Designing a nanobody against a DUF3253 domain-containing protein

An arginine stands on a helix of the target, a DUF3253 domain-containing protein from Acetobacteraceae, with acidic and hydrophobic side chains around it.

The target sequence is: MTSPSNADLSAEILRLATEAGPGKSISPSDVAQALAPPNQETDEKELWRGLLNRVRKVALALQAEGRIDILRKGKPVPAEEVRGVIRLRIRETA

The starting nanobody is: EVQLLESGGGEVQPGGSLRLSCAASGFKQITHGGSWYRQAPGKQREWVSHILSSGSTYYAESVKGRFTISRDNAKNTLYLQMSSLRAEDTAVYYCARRTFEDGRLETVWGQGTLVTVKP

Folding the sequences together gives this model.
């Protein structure tokens, strides 16, 4: 099974965050699960878990570009404070 | 309520072709991608193909070159074009898609459509 590209990860983050809207957020696992097919094995062996680090890295790039906010406990944080449980939210643009 | 309805299964000779459809209904929001799985008698369900929201497609090695996944976003429908069918392709085929409900991504499975490849 071929892994999604970084462009696929970026597009999926933006699509899901946009669909959720600026009043809501999504998780890195939402993005990873949308990119990988559902797995019939245990959660420990699900293909989407292998994408989580890449999703986080692509999210950092998107935040740096001004496209999304990365949230901890509901509040936007700068890149150097991104750790632990995070959520992603589309940034409103005109 | 969210539902996925597969259709297009049936009996076919080896080397034949079938096109499976998976129509989605009852969705508030749905991702544009989706997957096909299959389960042969006595076997575990296995992944067949996946199409991403970007349009990129992926296939299990056993079906590459013979199966094509596609979609019609206006109809909320996924397709699996199967050609050069073999006896080992006999299985119940399932589609899976993801929806947003209450801010959560959830997986929805169809009921399945039987494909039988007979000698």
């Amino acid at each position: 099974m071929t892994s999604p590209s970084n462009a696929d990860l970026s597009a999926e983050i933006l699509r899901l965050a946009t669909e959720a809207g600026p009043g809501k957020s999504i998780s890195p696992s939402d993005v990873a699960q949308a990119l990988a097919p559902p797995n019939q094995e245990t959660d420990e062996k699900e293909l989407w878990r292998g994408l989580l680090n890449r999703v986080r890295k692509v999210a950092l790039a998107l935040q740096a570009e001004g496209r999304i906010d990365i949230l901890r406990k509901g509040k936007p944080v700068p890149a150097e404070e991104v750790r632990g449980v995070i959520r992603l939210r589309i940034r409103e643009t005109a | 309520e969210v539902q996925l309805l597969e259709s297009g299964g049936g009996e076919v000779q080896p080397g034949g072709s079938l096109r499976l459809s998976c129509a989605a209904s009852g969705f508030k929001q749905i991702t544009h991608g989706g997957s096909w799985y299959r389960q042969a008698p006595g076997k575990q369900r296995e992944w067949v193909s996946h199409i991403l929201s970007s349009g990129s497609t992926y296939y299990a090695e056993s079906v590459k070159g013979r199966f094509t996944i596609s979609r019609d976003n206006a109809k909320n429908t996924l397709y699996l074009q199967m050609s050069s069918l073999r006896a080992e392709d006999t299985a119940v085929y399932y589609c899976a898609r993801r929806t947003f409900e209450d801010g959560r991504l959830e997986t929805v499975w169809g009921q399945g459509t039987l494909v039988t490849v007979k000698p």

Every structure and effect on binding described here is computed, and none is measured. Each step alters the template, the best design so far. The first template has no reliably predicted placement on the target.

Step 1. Changing the binder's S to T at position 53, Y to R at position 58 and R to Y at position 98 gives a poorer predicted binder. The first two positions lie in CDR2 and the third in CDR3. Neither design docks convincingly, so contacts cannot explain the result.

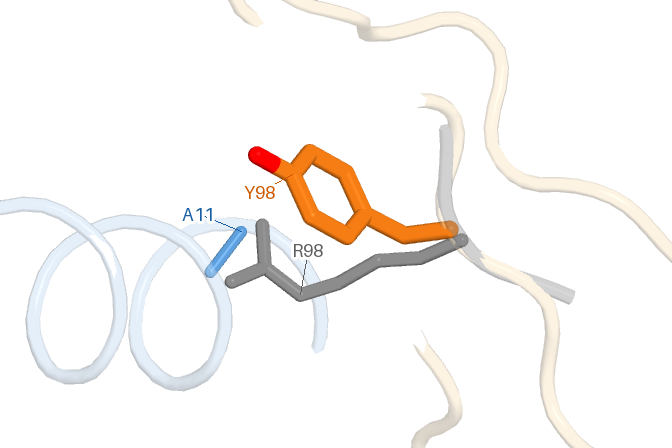
R to Y at position 98 is shown with target A11, the old binder overlaid on the new pose, with the old side chain gray, the new orange and the target blue. In every panel, a dashed line is a polar contact in that particular model; the description keeps to bonds found in a majority of the models.

Step 2. With L to F at position 52 and Y to E at position 58, the design is a poorer predicted binder. CDR2 acquires a negative charge and trades one aromatic ring for another, but its placement remains uncertain. The template stands.

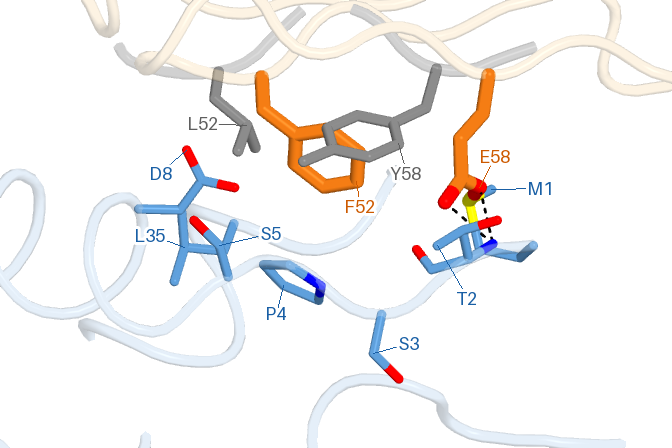
L to F at position 52 and Y to E at position 58 appear with target T2, P4, D8 and L35.

Step 3. S to I at position 53 makes a far better predicted binder. The nanobody now takes a defined position, with this CDR2 isoleucine against target A11 and R15. A branched hydrocarbon probably covers the alanine methyl and the arginine's aliphatic stem better than a small, polar serine can. I53 enters the template.

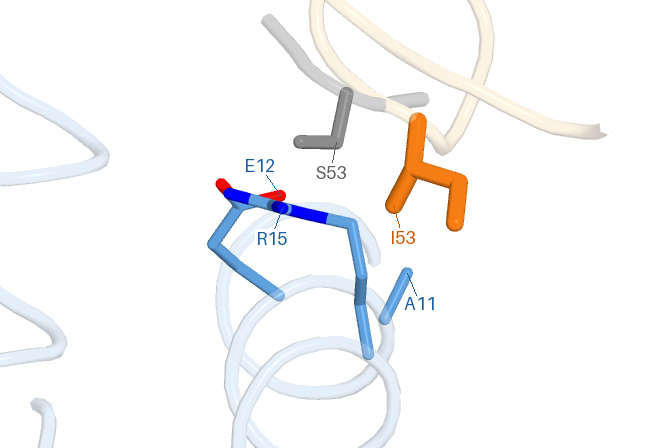
S to I at position 53 is drawn with target A11, E12 and R15.

Step 4. Combining L to V at position 52 with Y to N at position 59 yields a far poorer predicted binder. In the template, L52 rests on target D8 and L35, while Y59 only grazes target M1. The variant has no dependable placement. Valine may be too short to replace leucine, although the two changes are not separated.

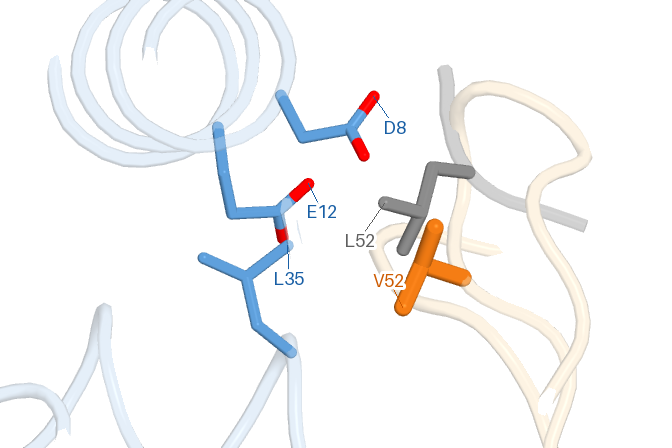
L to V at position 52 appears with target D8, E12 and L35.

Step 5. After R to W at position 98, the nanobody is a far poorer predicted binder. R98 lies against target Q33 and P38, and its backbone hydrogen-bonds to target R15. With tryptophan the docking becomes uncertain, perhaps because a broad, rigid indole cannot follow the path of a flexible arginine.

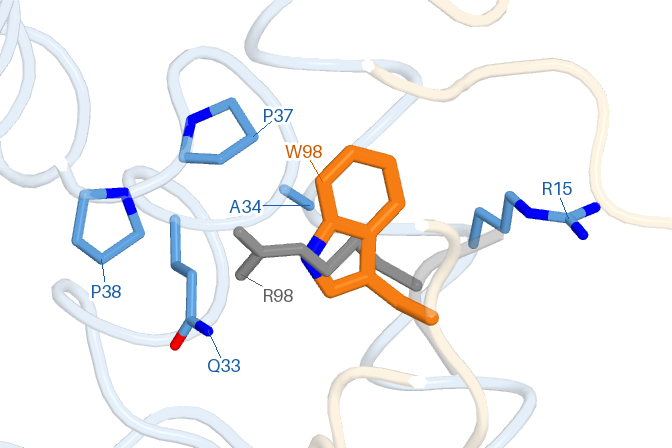
R to W at position 98 is shown with target R15, Q33 and P38.

Step 6. K to A at position 28, in CDR1, produces a far poorer predicted binder. Removing the long, charged side chain leaves no reliable placement. K28 has no consistent target contact in this template, so contacts do not explain the loss.

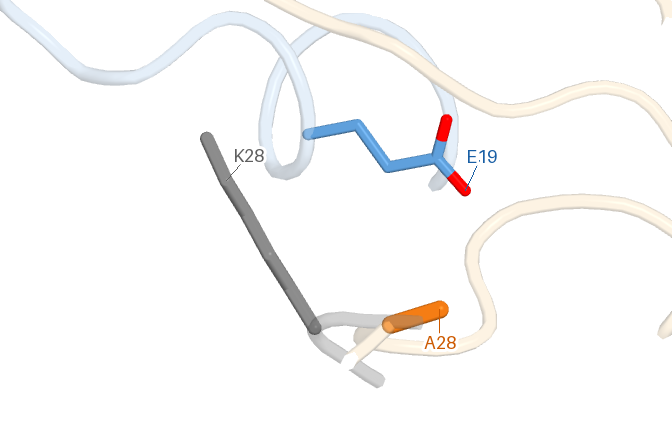
K to A at position 28 appears with target E19, the variant overlaid on the earlier pose.

Step 7. Changing L to W at position 52, Y to R at position 59 and L to I at position 105 gives a comparable predicted binder. W52 keeps target D8 and L35, reaches target T2, S3 and P4, and hydrogen-bonds to the L35 backbone. R59 loses the faint touch on target M1, and I105 in CDR3 shifts from target Q33 to L16 and D30. The broader contact brings no net gain, and nothing is kept.

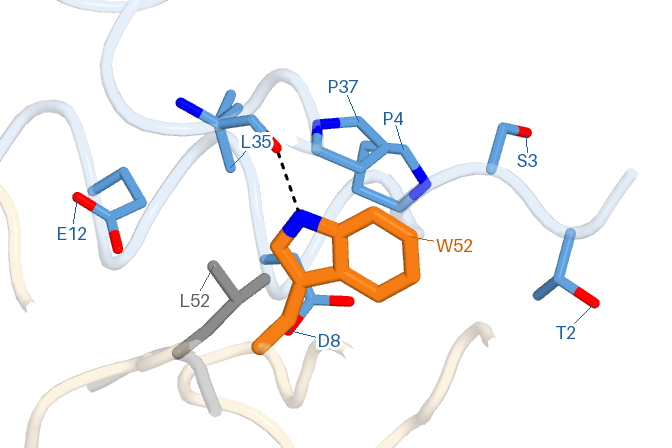
L to W at position 52 is drawn with target T2, S3, P4, D8 and L35.

Step 8. L to F at position 52 together with Y to S at position 58 makes a better predicted binder. F52 adds target P4 to D8 and L35, a natural pairing of aromatic ring and proline. S58 stays against target T2 and gains a hydrogen bond to its backbone. In CDR1, K28 now bonds to the backbone of target E19, and H32 to target R15. Both changes join the template, their separate contributions unknown.

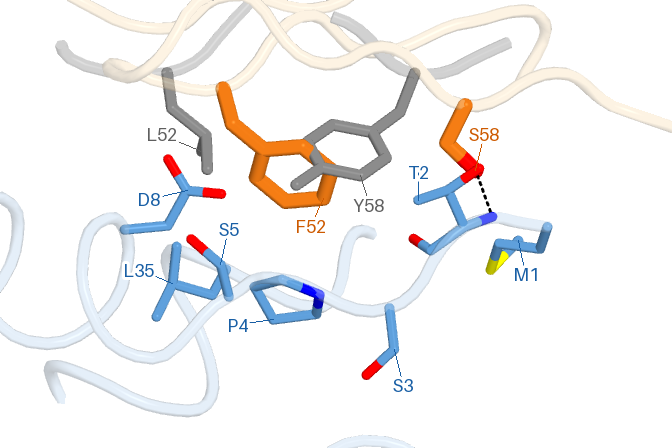
L to F at position 52 and Y to S at position 58 appear with target T2, P4, D8 and L35.

Step 9. With S to T at position 54, R to K at position 98 and F to I at position 100, predicted binding is about the same. T54 preserves the hydrogen bond to target D8, and K98 reproduces the arginine's contacts with target R15, Q33 and A34. I100 in CDR3 keeps target A20 and I26, leaving D30 to lean on L16 and E19. Each replacement retains similar chemistry, and none is adopted.

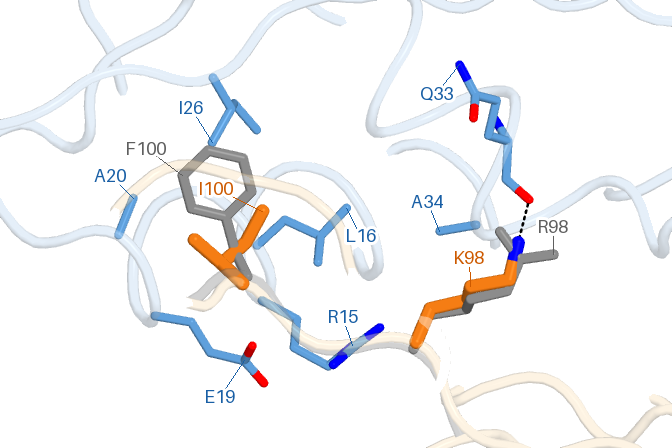
F to I at position 100 and R to K at position 98 appear with target R15, L16, E19, I26 and A34.

Step 10. Changing Q to S at position 29, F to E at position 100 and L to V at position 105 gives a far poorer predicted binder. S29 in CDR1 trades a hydrogen bond to the target R15 backbone for one to E19. E100 loses target I26 and D30, and the shorter V105 loses target Q33 and A34. Reduced hydrophobic cover and a carboxylate beside target E19 plausibly outweigh a new salt bridge from binder D102 to target K24.

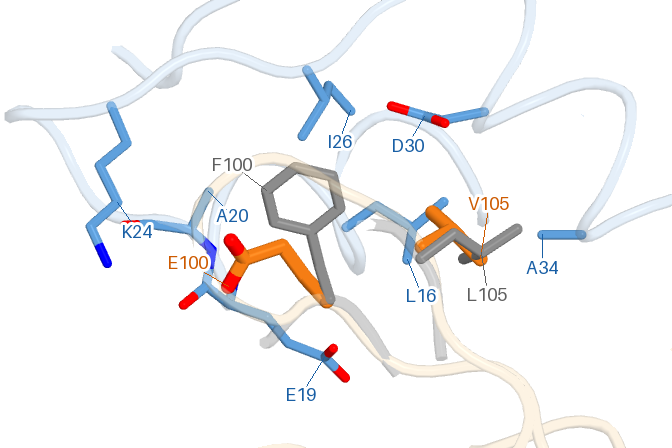
F to E at position 100 and L to V at position 105 appear with target E19, K24, I26, D30 and A34.

Step 11. H to R at position 32 and F to K at position 100 leave a far poorer predicted binder. In the template, H32 bonds to target R15 and F100 covers target A20 and I26. The variant cannot be placed reliably. Arginine may repel target R15, lysine may suit the nonpolar patch badly, or both.

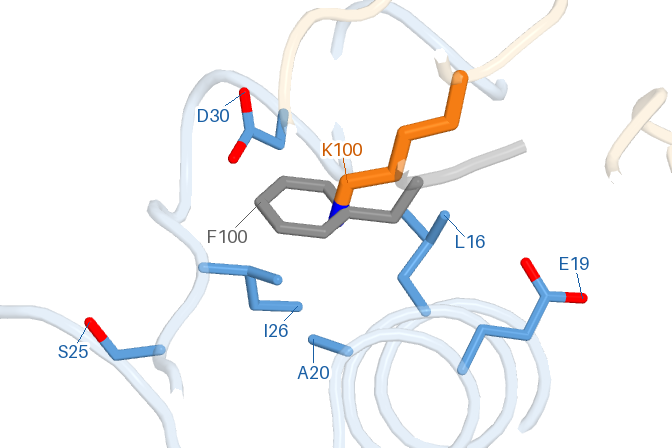
F to K at position 100 is shown with target L16, E19, A20 and I26.

Step 12. R to H at position 98 yields a roughly equivalent predicted binder. Histidine gives up the hydrogen bond to the backbone of target Q33, but still touches target A34 and bonds through its own backbone to target R15. The lost bond therefore seems dispensable. The template retains arginine.

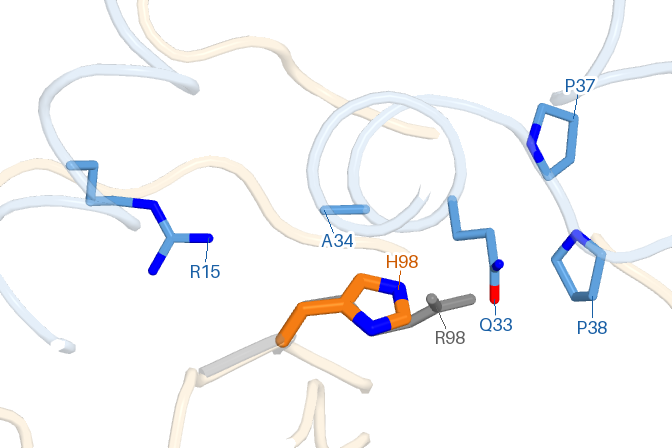
R to H at position 98 is drawn with target R15, Q33 and A34.

Step 13. F to K at position 52 makes a far poorer predicted binder. The ring that lies on target P4, D8 and L35 is gone, and docking becomes uncertain. Despite the aspartate, this patch appears to prefer hydrophobic bulk to a complementary charge.

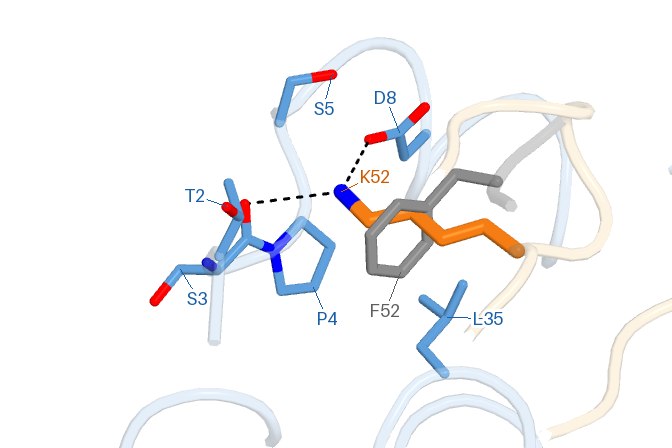
F to K at position 52 appears with target P4, D8 and L35.

Step 14. Together, I to N at position 53, S to T at position 54 and F to K at position 100 give a far poorer predicted binder. No reliable placement remains once polar groups replace the hydrophobic cover on target A11, E12 and R15, and on A20 and I26. T54 is the least likely cause, since it keeps the bond to target D8 in step 9.

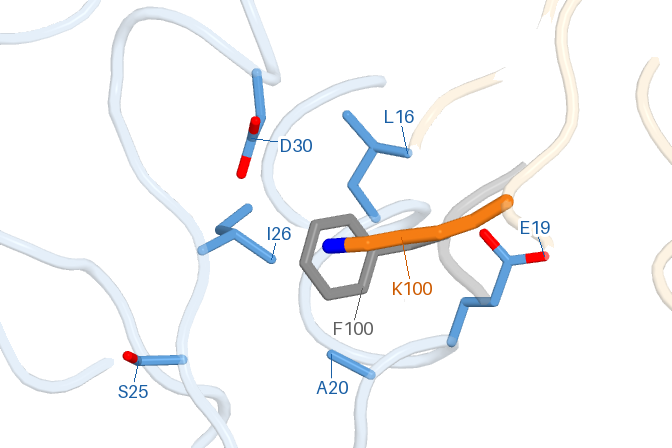
F to K at position 100 is drawn with target E19, A20, I26 and D30.

Step 15. With L to N at position 105, the design is a far poorer predicted binder. Leucine spans target L16, D30, Q33 and A34, whereas asparagine rests only on A34 and hydrogen-bonds to the D30 backbone. Binder K28 and H32 also lose their hydrogen bonds. The polar amide apparently cannot replace a hydrocarbon of similar size.

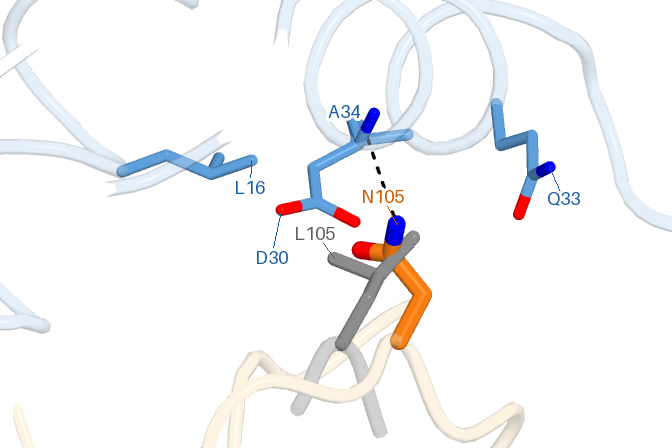
L to N at position 105 appears with target L16, D30, Q33 and A34.

Step 16. S to Y at position 58 plus R to P at position 98 produces a far poorer predicted binder. Y58 abandons target T2 for M1 and P37. P98 keeps target R15 and A34 but loses Q33, while binder H32 parts from target R15. Tyrosine's bulk or proline's constraint on the loop could be responsible.

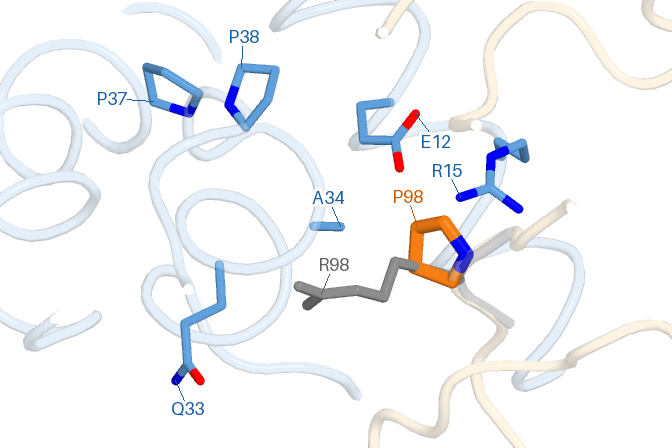
R to P at position 98 is shown with target R15, Q33 and A34.

Step 17. S to G at position 54 leaves predicted binding essentially unchanged. Glycine hydrogen-bonds to target D8 through its backbone, which suggests that the serine hydroxyl is optional. The template keeps S54.

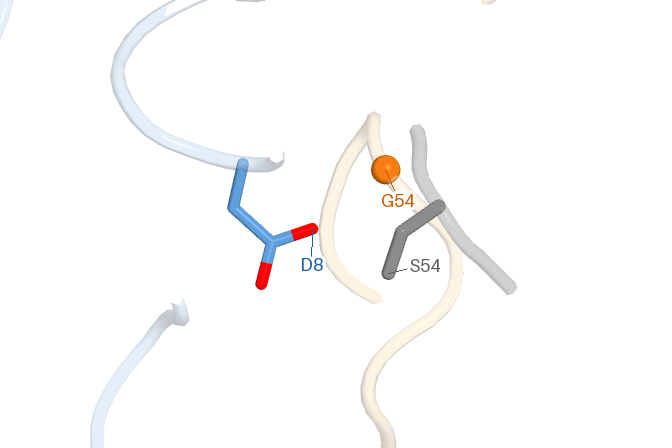
S to G at position 54 is drawn with target D8.

Step 18. Changing G to S at position 33, R to K at position 98 and F to I at position 100 gives a better predicted binder. Where glycine has no steady contact, S33 in CDR1 hydrogen-bonds to target E12. K98 holds target R15 and A34 but releases Q33, and I100 covers target L16, E19, A20 and I26. Binder T99 gains a bond to target E19, while binder K28, Q29 and H32 lose earlier bonds. Comparison with step 9 points to S33, though position 54 also differs. All three changes are kept.

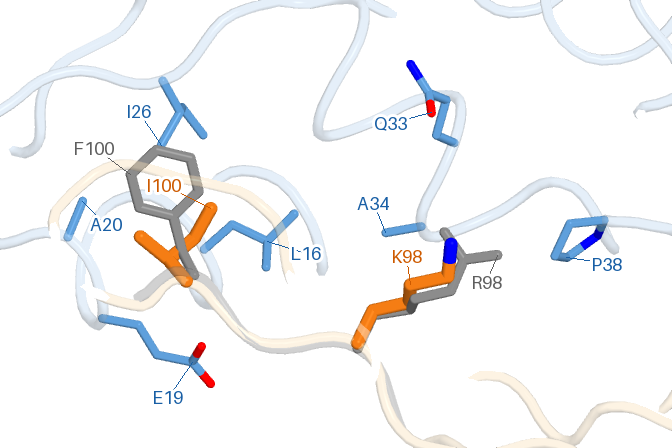
F to I at position 100 and R to K at position 98 appear with target L16, E19, A20, I26 and A34.

The best design carries S33, F52, I53, S58, K98 and I100. It is a far better predicted binder than the start, with an interface modelled at moderate confidence.

Its sequence is: EVQLLESGGGEVQPGGSLRLSCAASGFKQITHSGSWYRQAPGKQREWVSHIFISGSTSYAESVKGRFTISRDNAKNTLYLQMSSLRAEDTAVYYCARKTIEDGRLETVWGQGTLVTVKP

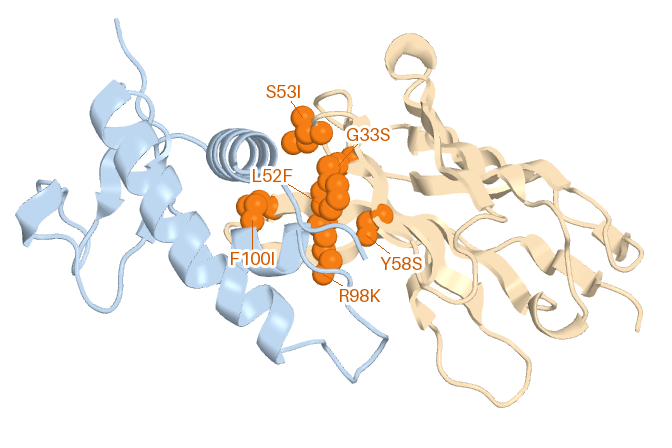
The final complex shows the target in pale blue and the binder in pale orange, with side chains that differ from the start as orange spheres.

Against this target, the predictions favor hydrophobic side chains in CDR2 and CDR3. The clearest case is binder I53 on target A11, E12 and R15. Binder position 52 suits a large nonpolar residue over target P4 and L35, position 100 suits isoleucine or phenylalanine over target A20 and I26, and position 105 suits leucine near target D30. Around these, the favored design uses small residues at 33, 54 and 58 to hydrogen-bond to target E12, D8 and T2. Binder position 98 accepts arginine, lysine or histidine, its backbone engaging target R15.

The predictions disfavor lysine at binder position 52, tryptophan at 98, asparagine at 105 and alanine at 28. Charged residues at 100 also look unwise, although they occur only alongside other changes.